Side-chain requirements of a minibinder for a MerR-type target

The surface covered by the binder was largely helical, with aromatic and aliphatic side chains lying among charged ones and a few loop residues completing the site. It belonged to an HTH merR-type domain-containing protein from Bacillales, and the binder was a helical miniprotein of 63 residues. All structures and effects on binding were computed by a predictive model, and none was measured.

Target sequence: MRISELSKLTGASVRSLRYYEQKGLIATERGENGYRNFNRMTVDRVKTIQFYLSLGFTTEQIEGFLNCVMKHPEAMCDDLLPIYEERLQQINKQMEMLELIQANLKDRIIYIQQDRNGGEQQAPAAAAPRMDDNPAIH

Starting binder sequence: SEEEERRRREIAWFIFYLQFILFILSIKIRQAERRGDNSAATRRLERRYRATKRAYREAFKQL

In silico complex, binder last:
């Protein structure tokens, strides 16, 4: 397949695919007249590259992991642990923010619903202020 | 040799690909567990996970 089809199948831009080729992360075969051709296994490799980039790896770190695996086939490569830990911390922070947003939206929805229903009810008695009155703010 | 290093590099890429597949399958299985989904589709995911895990272990033996 040509680079434009590989781009469609993977969602990677043509510029990104050329960069991966320049870095040696994907290989091409030259077809007739020197056109770049990619095989179906290259689709899976590009998707694999995209996955590790989404975890916070650089292309240099991907290359380093490959070298580690080739040298130490039965050992875990500990260099990955700090990258995974940093990405997990980023995800945890995003989840905390989303929880706060969710709580705020729930309160706003309840408030709006109570205001619509309150049009059919008498206003509740005002709560006494602590010392010198403080009218309810609504 | 250069040919042997190229062979080992291709196996390393295959291991990388299998790790990616295992990660995706584990997420899909976890999502199905949260739904209480015991369908044939969920059991198919679990069989794929086990087969992929075996292929992952076998790929290391090729290095």
């Amino acid at each position: 397949m040509r680079i434009s089809e590989l781009s469609k199948l993977t969602g990677a831009s043509v510029r990104s695919l050329r960069y991966y080729e320049q870095k040696g992360l994907i290989a091409t075969e030259r077809g007739e007249n020197g056109y770049r051709n990619f095989n179906r296994m290259t689709v899976d490799r590009v998707k694999t590259i995209q996955f590790y980039l989404s975890l916070g790896f650089t292309t240099e770190q991907i290359e380093g992991f490959l070298n580690c695996v080739m040298k130490h086939p039965e050992a875990m490569c500990d260099d990955l642990l700090p990258i995974y830990e940093e990405r997990l911390q980023q995800i945890n922070k995003q989840m905390e923010m989303l929880e706060l947003i969710q709580a705020n939206l729930k309160d706003r929805i309840i408030y709006i619903q109570q205001d619509r229903n309150g049009g059919e009810q008498q206003a509740p008695a005002a709560a006494a202020p602590r010392m010198d009155d403080n009218p309810a703010i609504h | 040799s250069e040919e042997e290093e190229r062979r080992r590099r291709e196996i390393a890429w295959f291991i990388f690909y299998l790790q990616f597949i295992l990660f995706i399958l584990s997420i899909k299985i976890r999502q199905a567990e949260r739904r209480g989904d015991n369908s044939a589709a969920t059991r198919r995911l679990e069989r794929r996970y086990r087969a992929t895990k075996r292929a992952y272990r076998e790929a290391f033996k090729q290095l």

At the outset, the binder's first helix supplied most of the interface, from R8 to F23, while its F60 and L63 lay against target P73. Each new design was made from the best one so far, called the working design, and compared with it.

With W13Y in place, the target was predicted to be engaged far worse than by the starting design. Binder W13 had rested against target L25, R45, I49 and L66, whereas the tyrosine variant could not be placed reliably. The smaller, more polar ring probably could not replace the indole in this mostly hydrophobic patch.

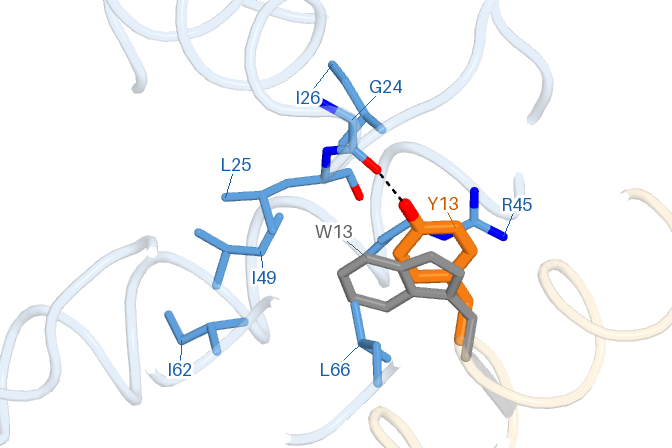
W13Y near target L25, R45, I49 and L66, with the old side chain in gray, the new one in orange and target residues in blue. Here and below, any dashes link polar atoms that lie close in one sampled model; the text counts only contacts that most of the models share.

Y17N lowered the predicted affinity. Binder Y17 had lain against target D44, while the asparagine formed a hydrogen bond to target T48. Binder A12 gained contact with target L66 and M70, but binder R8, F16 and F20 lost their packing against target M70, L66 and K47, respectively. The gains apparently did not repay these losses.

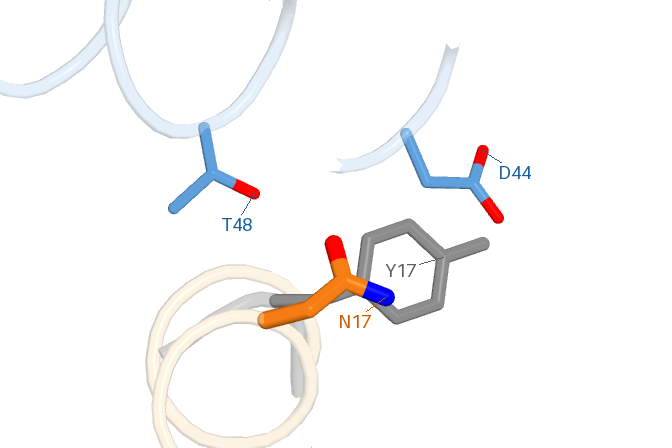
Y17N beside target D44 and T48.

For the A12D/Y17T/F60T/L63T design, the modelled strength of binding fell sharply, and no dependable complex emerged. Binder A12 had grazed target L66, V69 and M70, a nonpolar setting likely to disfavor aspartate. The threonines shortened or made more polar the side chains that had met target D44, V69 and P73. No single mutation could be blamed.

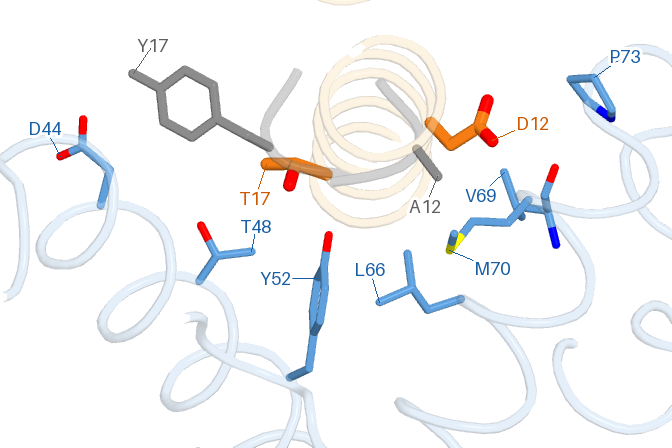
A12D and Y17T with target D44, T48, L66, V69 and M70.

Carrying R9Q/Y17F, the binder was predicted to underperform the working design. Binder R9 had formed a salt bridge with target E63 and a hydrogen bond to the backbone of target G24. Glutamine made neither and only brushed target M70, against which binder R8 also stopped packing. Binder F17 preserved the contact with target D44, which pointed to position 9 as the likelier cause.

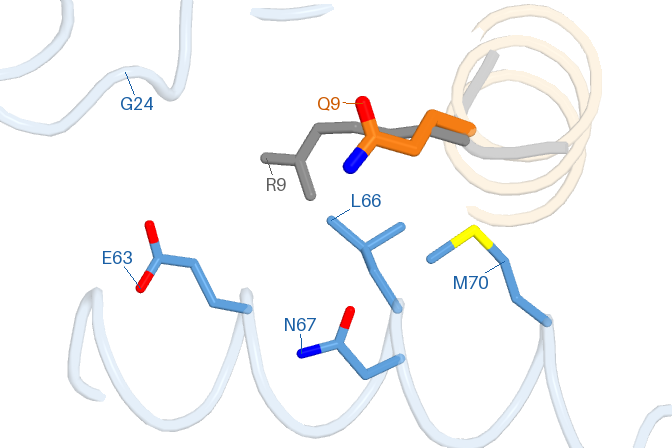
R9Q near target G24, E63 and M70.

With R9Q alone, predicted engagement of the target was again poorer. The glutamine lay against target M70, and binder A12 took over from R8 in packing there, but the links to target G24 and E63 were absent. The reach and positive charge of arginine thus appeared to matter.

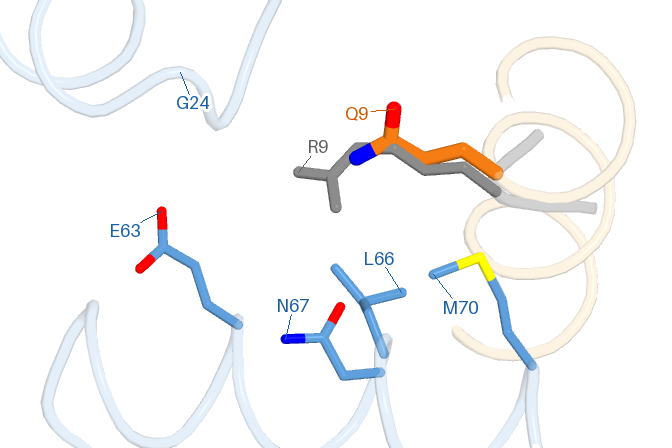
The single mutation R9Q with target G24, E63, L66 and M70.

E5G/Q19L/F20D/F23Y greatly worsened the computed affinity, leaving the binder's placement uncertain. Binder F20 had covered target K47, T48 and F51, and binder F23 had also met F51. Binder Q19 had hydrogen-bonded to target Y52, while E5 had only skimmed target M70. A short carboxylate beside an aromatic surface, or a helix loosened by glycine, may have contributed, but the effects were not separable.

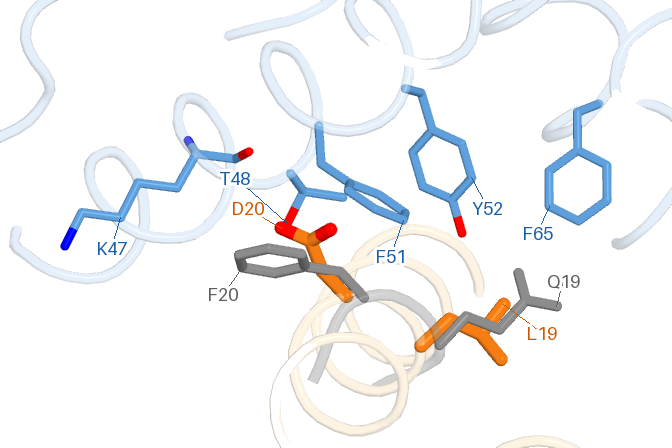
F20D and Q19L, overlaid on the working design's pose, near target K47, T48, F51 and Y52.

For Y17F/Q19G/F20K/F60L, the predicted strength of binding grew, and this became the working design. Binder F17 and L60 maintained the contacts with target D44 and P73. Binder K20 gave up target K47 and T48 but still leaned on F51, presumably through its aliphatic stem. Glycine removed the side-chain hydrogen bond to target Y52, which now bonded to the backbone of binder F16. The vacated space may have let Y52 approach the helix, although no mutation was isolated as the cause.

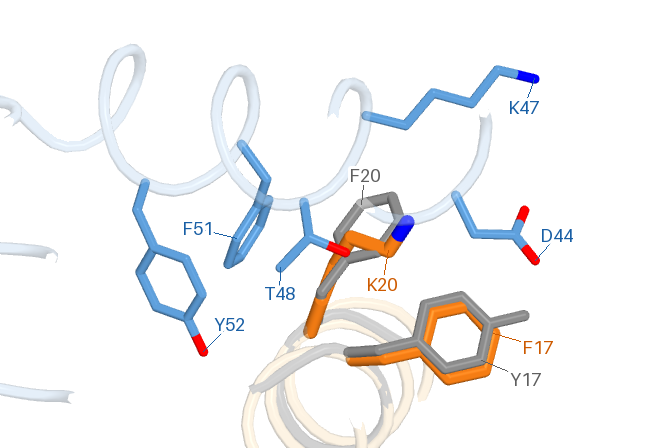
F20K and Y17F with target D44, K47, T48, F51 and Y52.

With I15W/F23Y added, the binder was predicted to fall far short of the new working design. Binder position 15 still touched target V69, and position 23 still touched target F51 and L55. Binder F16 even gained contact with target I62, and the backbone of binder K20 bonded to target Y52. The contacts therefore did not explain the loss.

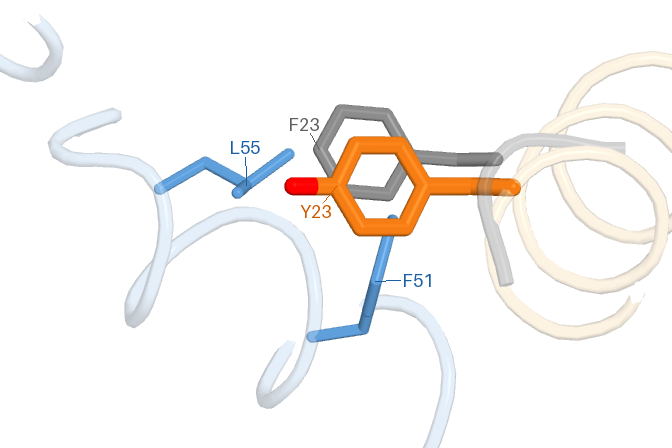
F23Y beside target F51 and L55.

With R9D/F16W in place, modelled engagement was much worse, and the binder found no well-defined position. Aspartate put a negative charge where binder R9 had paired with target E63, which probably caused repulsion. Tryptophan may also have been too bulky for the space that binder F16 had occupied among target Y52, F65, L66 and V69.

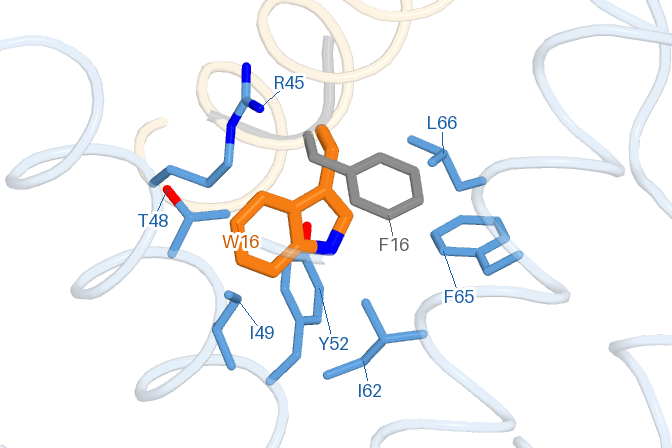
F16W, overlaid on the working design's pose, among target Y52, I62, F65 and L66.

R9L reduced the expected affinity. Leucine retained the arginine's packing against target L66 and M70 but could not bond to target G24 or E63. Binder F17 and L63 also lost target D44 and P73, respectively, although the backbone of binder K20 gained a hydrogen bond to target Y52. As with glutamine, packing alone seemed insufficient at position 9.

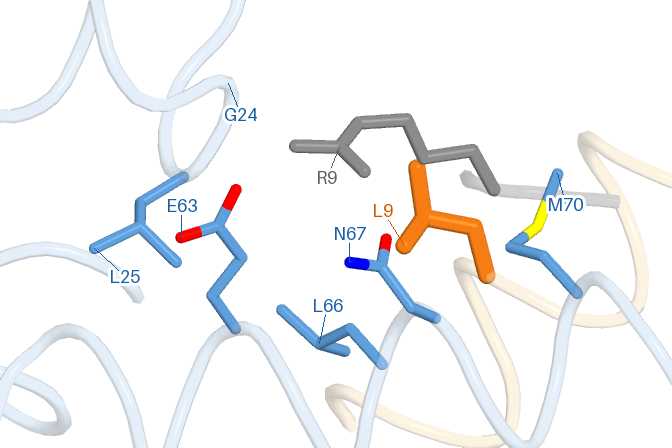
R9L near target G24, E63, L66 and M70.

For E10L/F16K, computed binding weakened greatly, and no trustworthy arrangement of the complex was obtained. Leucine could not reproduce the salt bridge between binder E10 and target R45, while lysine introduced a charge at a position that had faced target Y52, F65, L66 and V69. Either change could have been responsible.

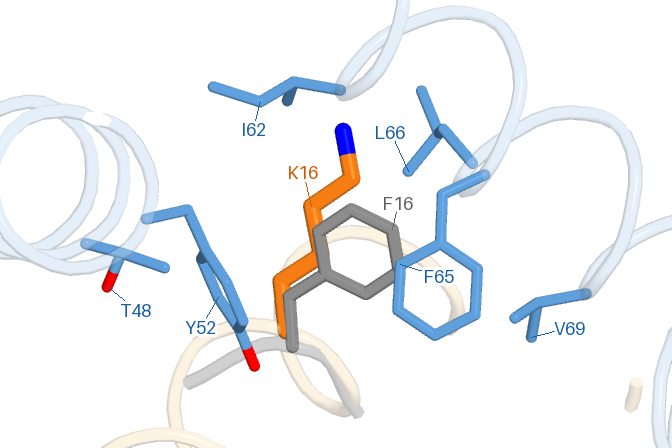
F16K, overlaid on the working design's pose, among target Y52, F65, L66 and V69.

Bearing R8K/Y56K, the binder was predicted to outperform the working design, and both mutations were carried forward. Binder K8 stayed against target M70 but lacked the arginine's hydrogen bond to that residue's backbone. Position 56, in the binder's second helix, had no consistent contact with the target before or after. The interface offered no evident reason for the gain.

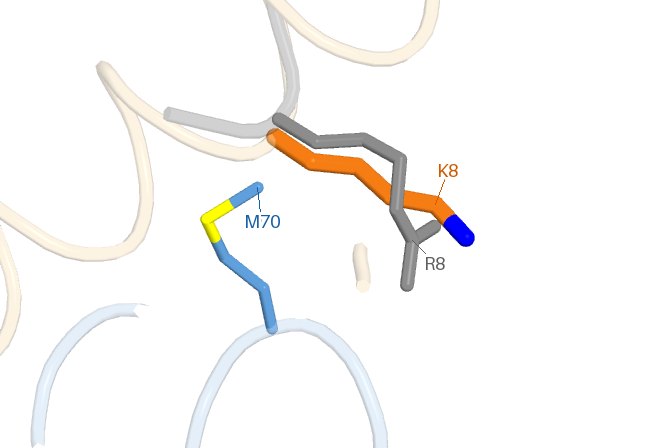
R8K beside target M70.

With F16L in place, the target was predicted to be engaged better still, and the mutation joined the working design. Leucine kept the backbone hydrogen bond to target Y52 and the packing against target Y52, F65 and L66. In addition, binder A12 now met target V69 and M70, and binder W13 reached target I62. A smaller side chain that remained hydrophobic plausibly allowed the neighboring part of the helix to settle closer.

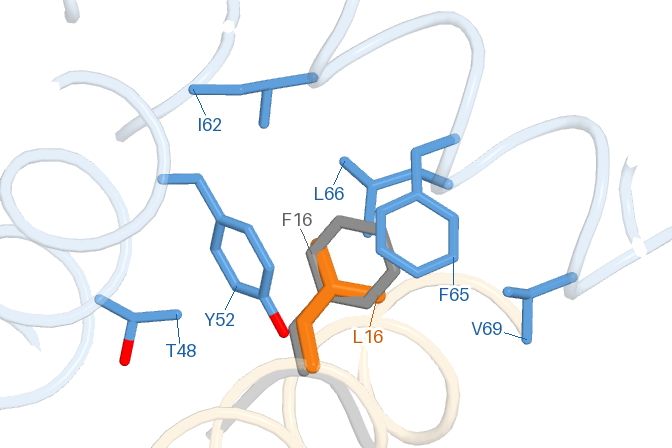
F16L among target Y52, I62, F65, L66 and V69.

F23E worsened the predicted affinity. Binder F23 had spanned target F51 and L55, whereas glutamate touched only F51. A carboxylate was probably a poor substitute for a phenyl ring against these nonpolar side chains.

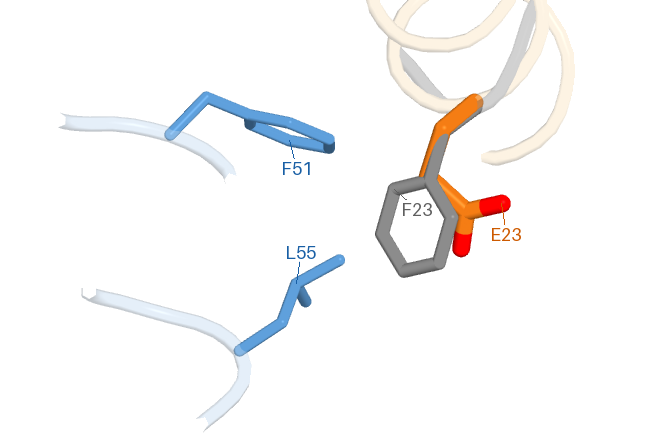
F23E beside target F51 and L55.

For the K20P design, the modelled strength of binding dropped steeply. Proline retained the lysine's contact with target F51 and added one with target Y52, but binder F23 lost hold of target L55. Because proline lacks the amide hydrogen needed within a helix, distortion of the binder's main contact helix was a likely explanation.

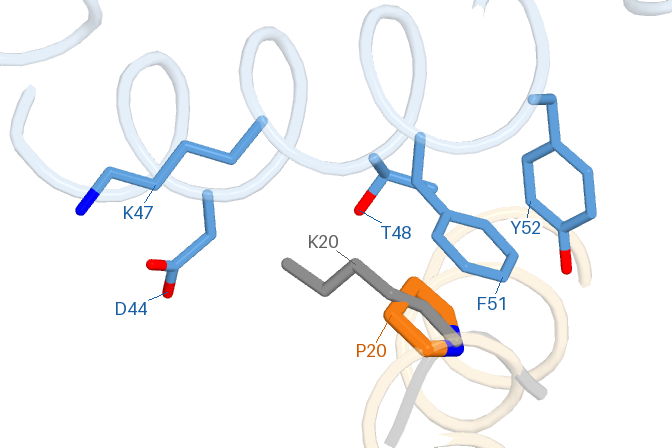
K20P near target T48, F51 and Y52.

With A12R/L63F, the binder was predicted to do less well than the working design. Binder position 12 exchanged target V69 and M70 for F65, L66 and C68, and the binder's terminal F63 kept target P73 but lost V69. Binder K8 and R9 stopped packing against target M70, and binder W13 left target I62. New contacts from binder R9, W13 and the K20 backbone to target L66, T48 and Y52, respectively, did not compensate. The long arginine may have shifted the helix, though its effect could not be separated from that of L63F.

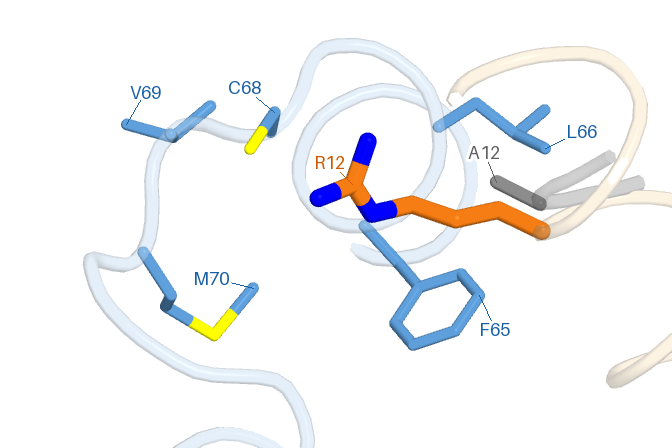
A12R among target F65, L66, C68, V69 and M70.

The best design overall was therefore the one obtained on adding F16L, which differed from the start by R8K/F16L/Y17F/Q19G/F20K/Y56K/F60L. It was predicted to bind far better than the starting design, and its interface was modelled with confidence.

Final binder sequence: SEEEERRKREIAWFILFLGKILFILSIKIRQAERRGDNSAATRRLERRYRATKRAKREALKQL

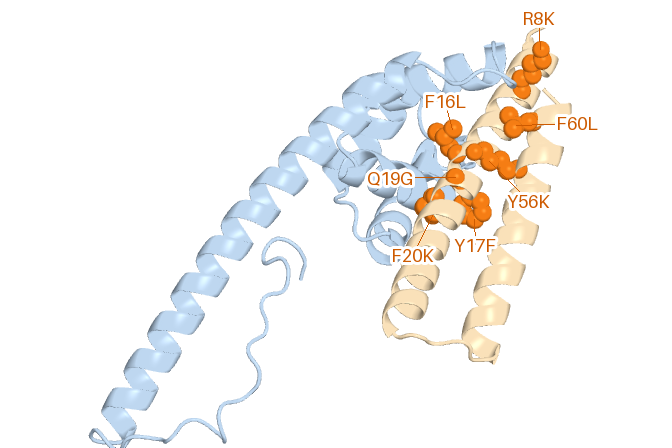
The whole final complex, with the target in pale blue, the binder in pale orange and the side chains that differ from the start as orange spheres.

Taken together, the predictions favored an unbroken helix presenting a closely fitted hydrophobic face to this target. At its center were binder W13, against target L25, R45, I49, I62 and L66, and binder position 16, where leucine suited target Y52, F65 and L66 better than phenylalanine did. Binder F23 extended this face over target F51 and L55. The best-supported polar anchor was binder R9, linked to target E63 and G24. The best design also retained an acidic E10 opposite target R45, a small A12 against target V69 and M70, and aliphatic I15 and L63 on target V69, although these binder residues were only ever changed alongside others. Likewise, binder F17, G19, K20 and L60 were favored as a group, and K8 and K56 as a pair.

On the binder, the predictions disfavored replacing R9 with glutamine or leucine, reducing W13 to tyrosine, and placing asparagine at 17, proline at 20 or glutamate at 23. Less directly, the combined mutations argued against charged residues at 12, tryptophan or lysine at 16, and tyrosine at 23.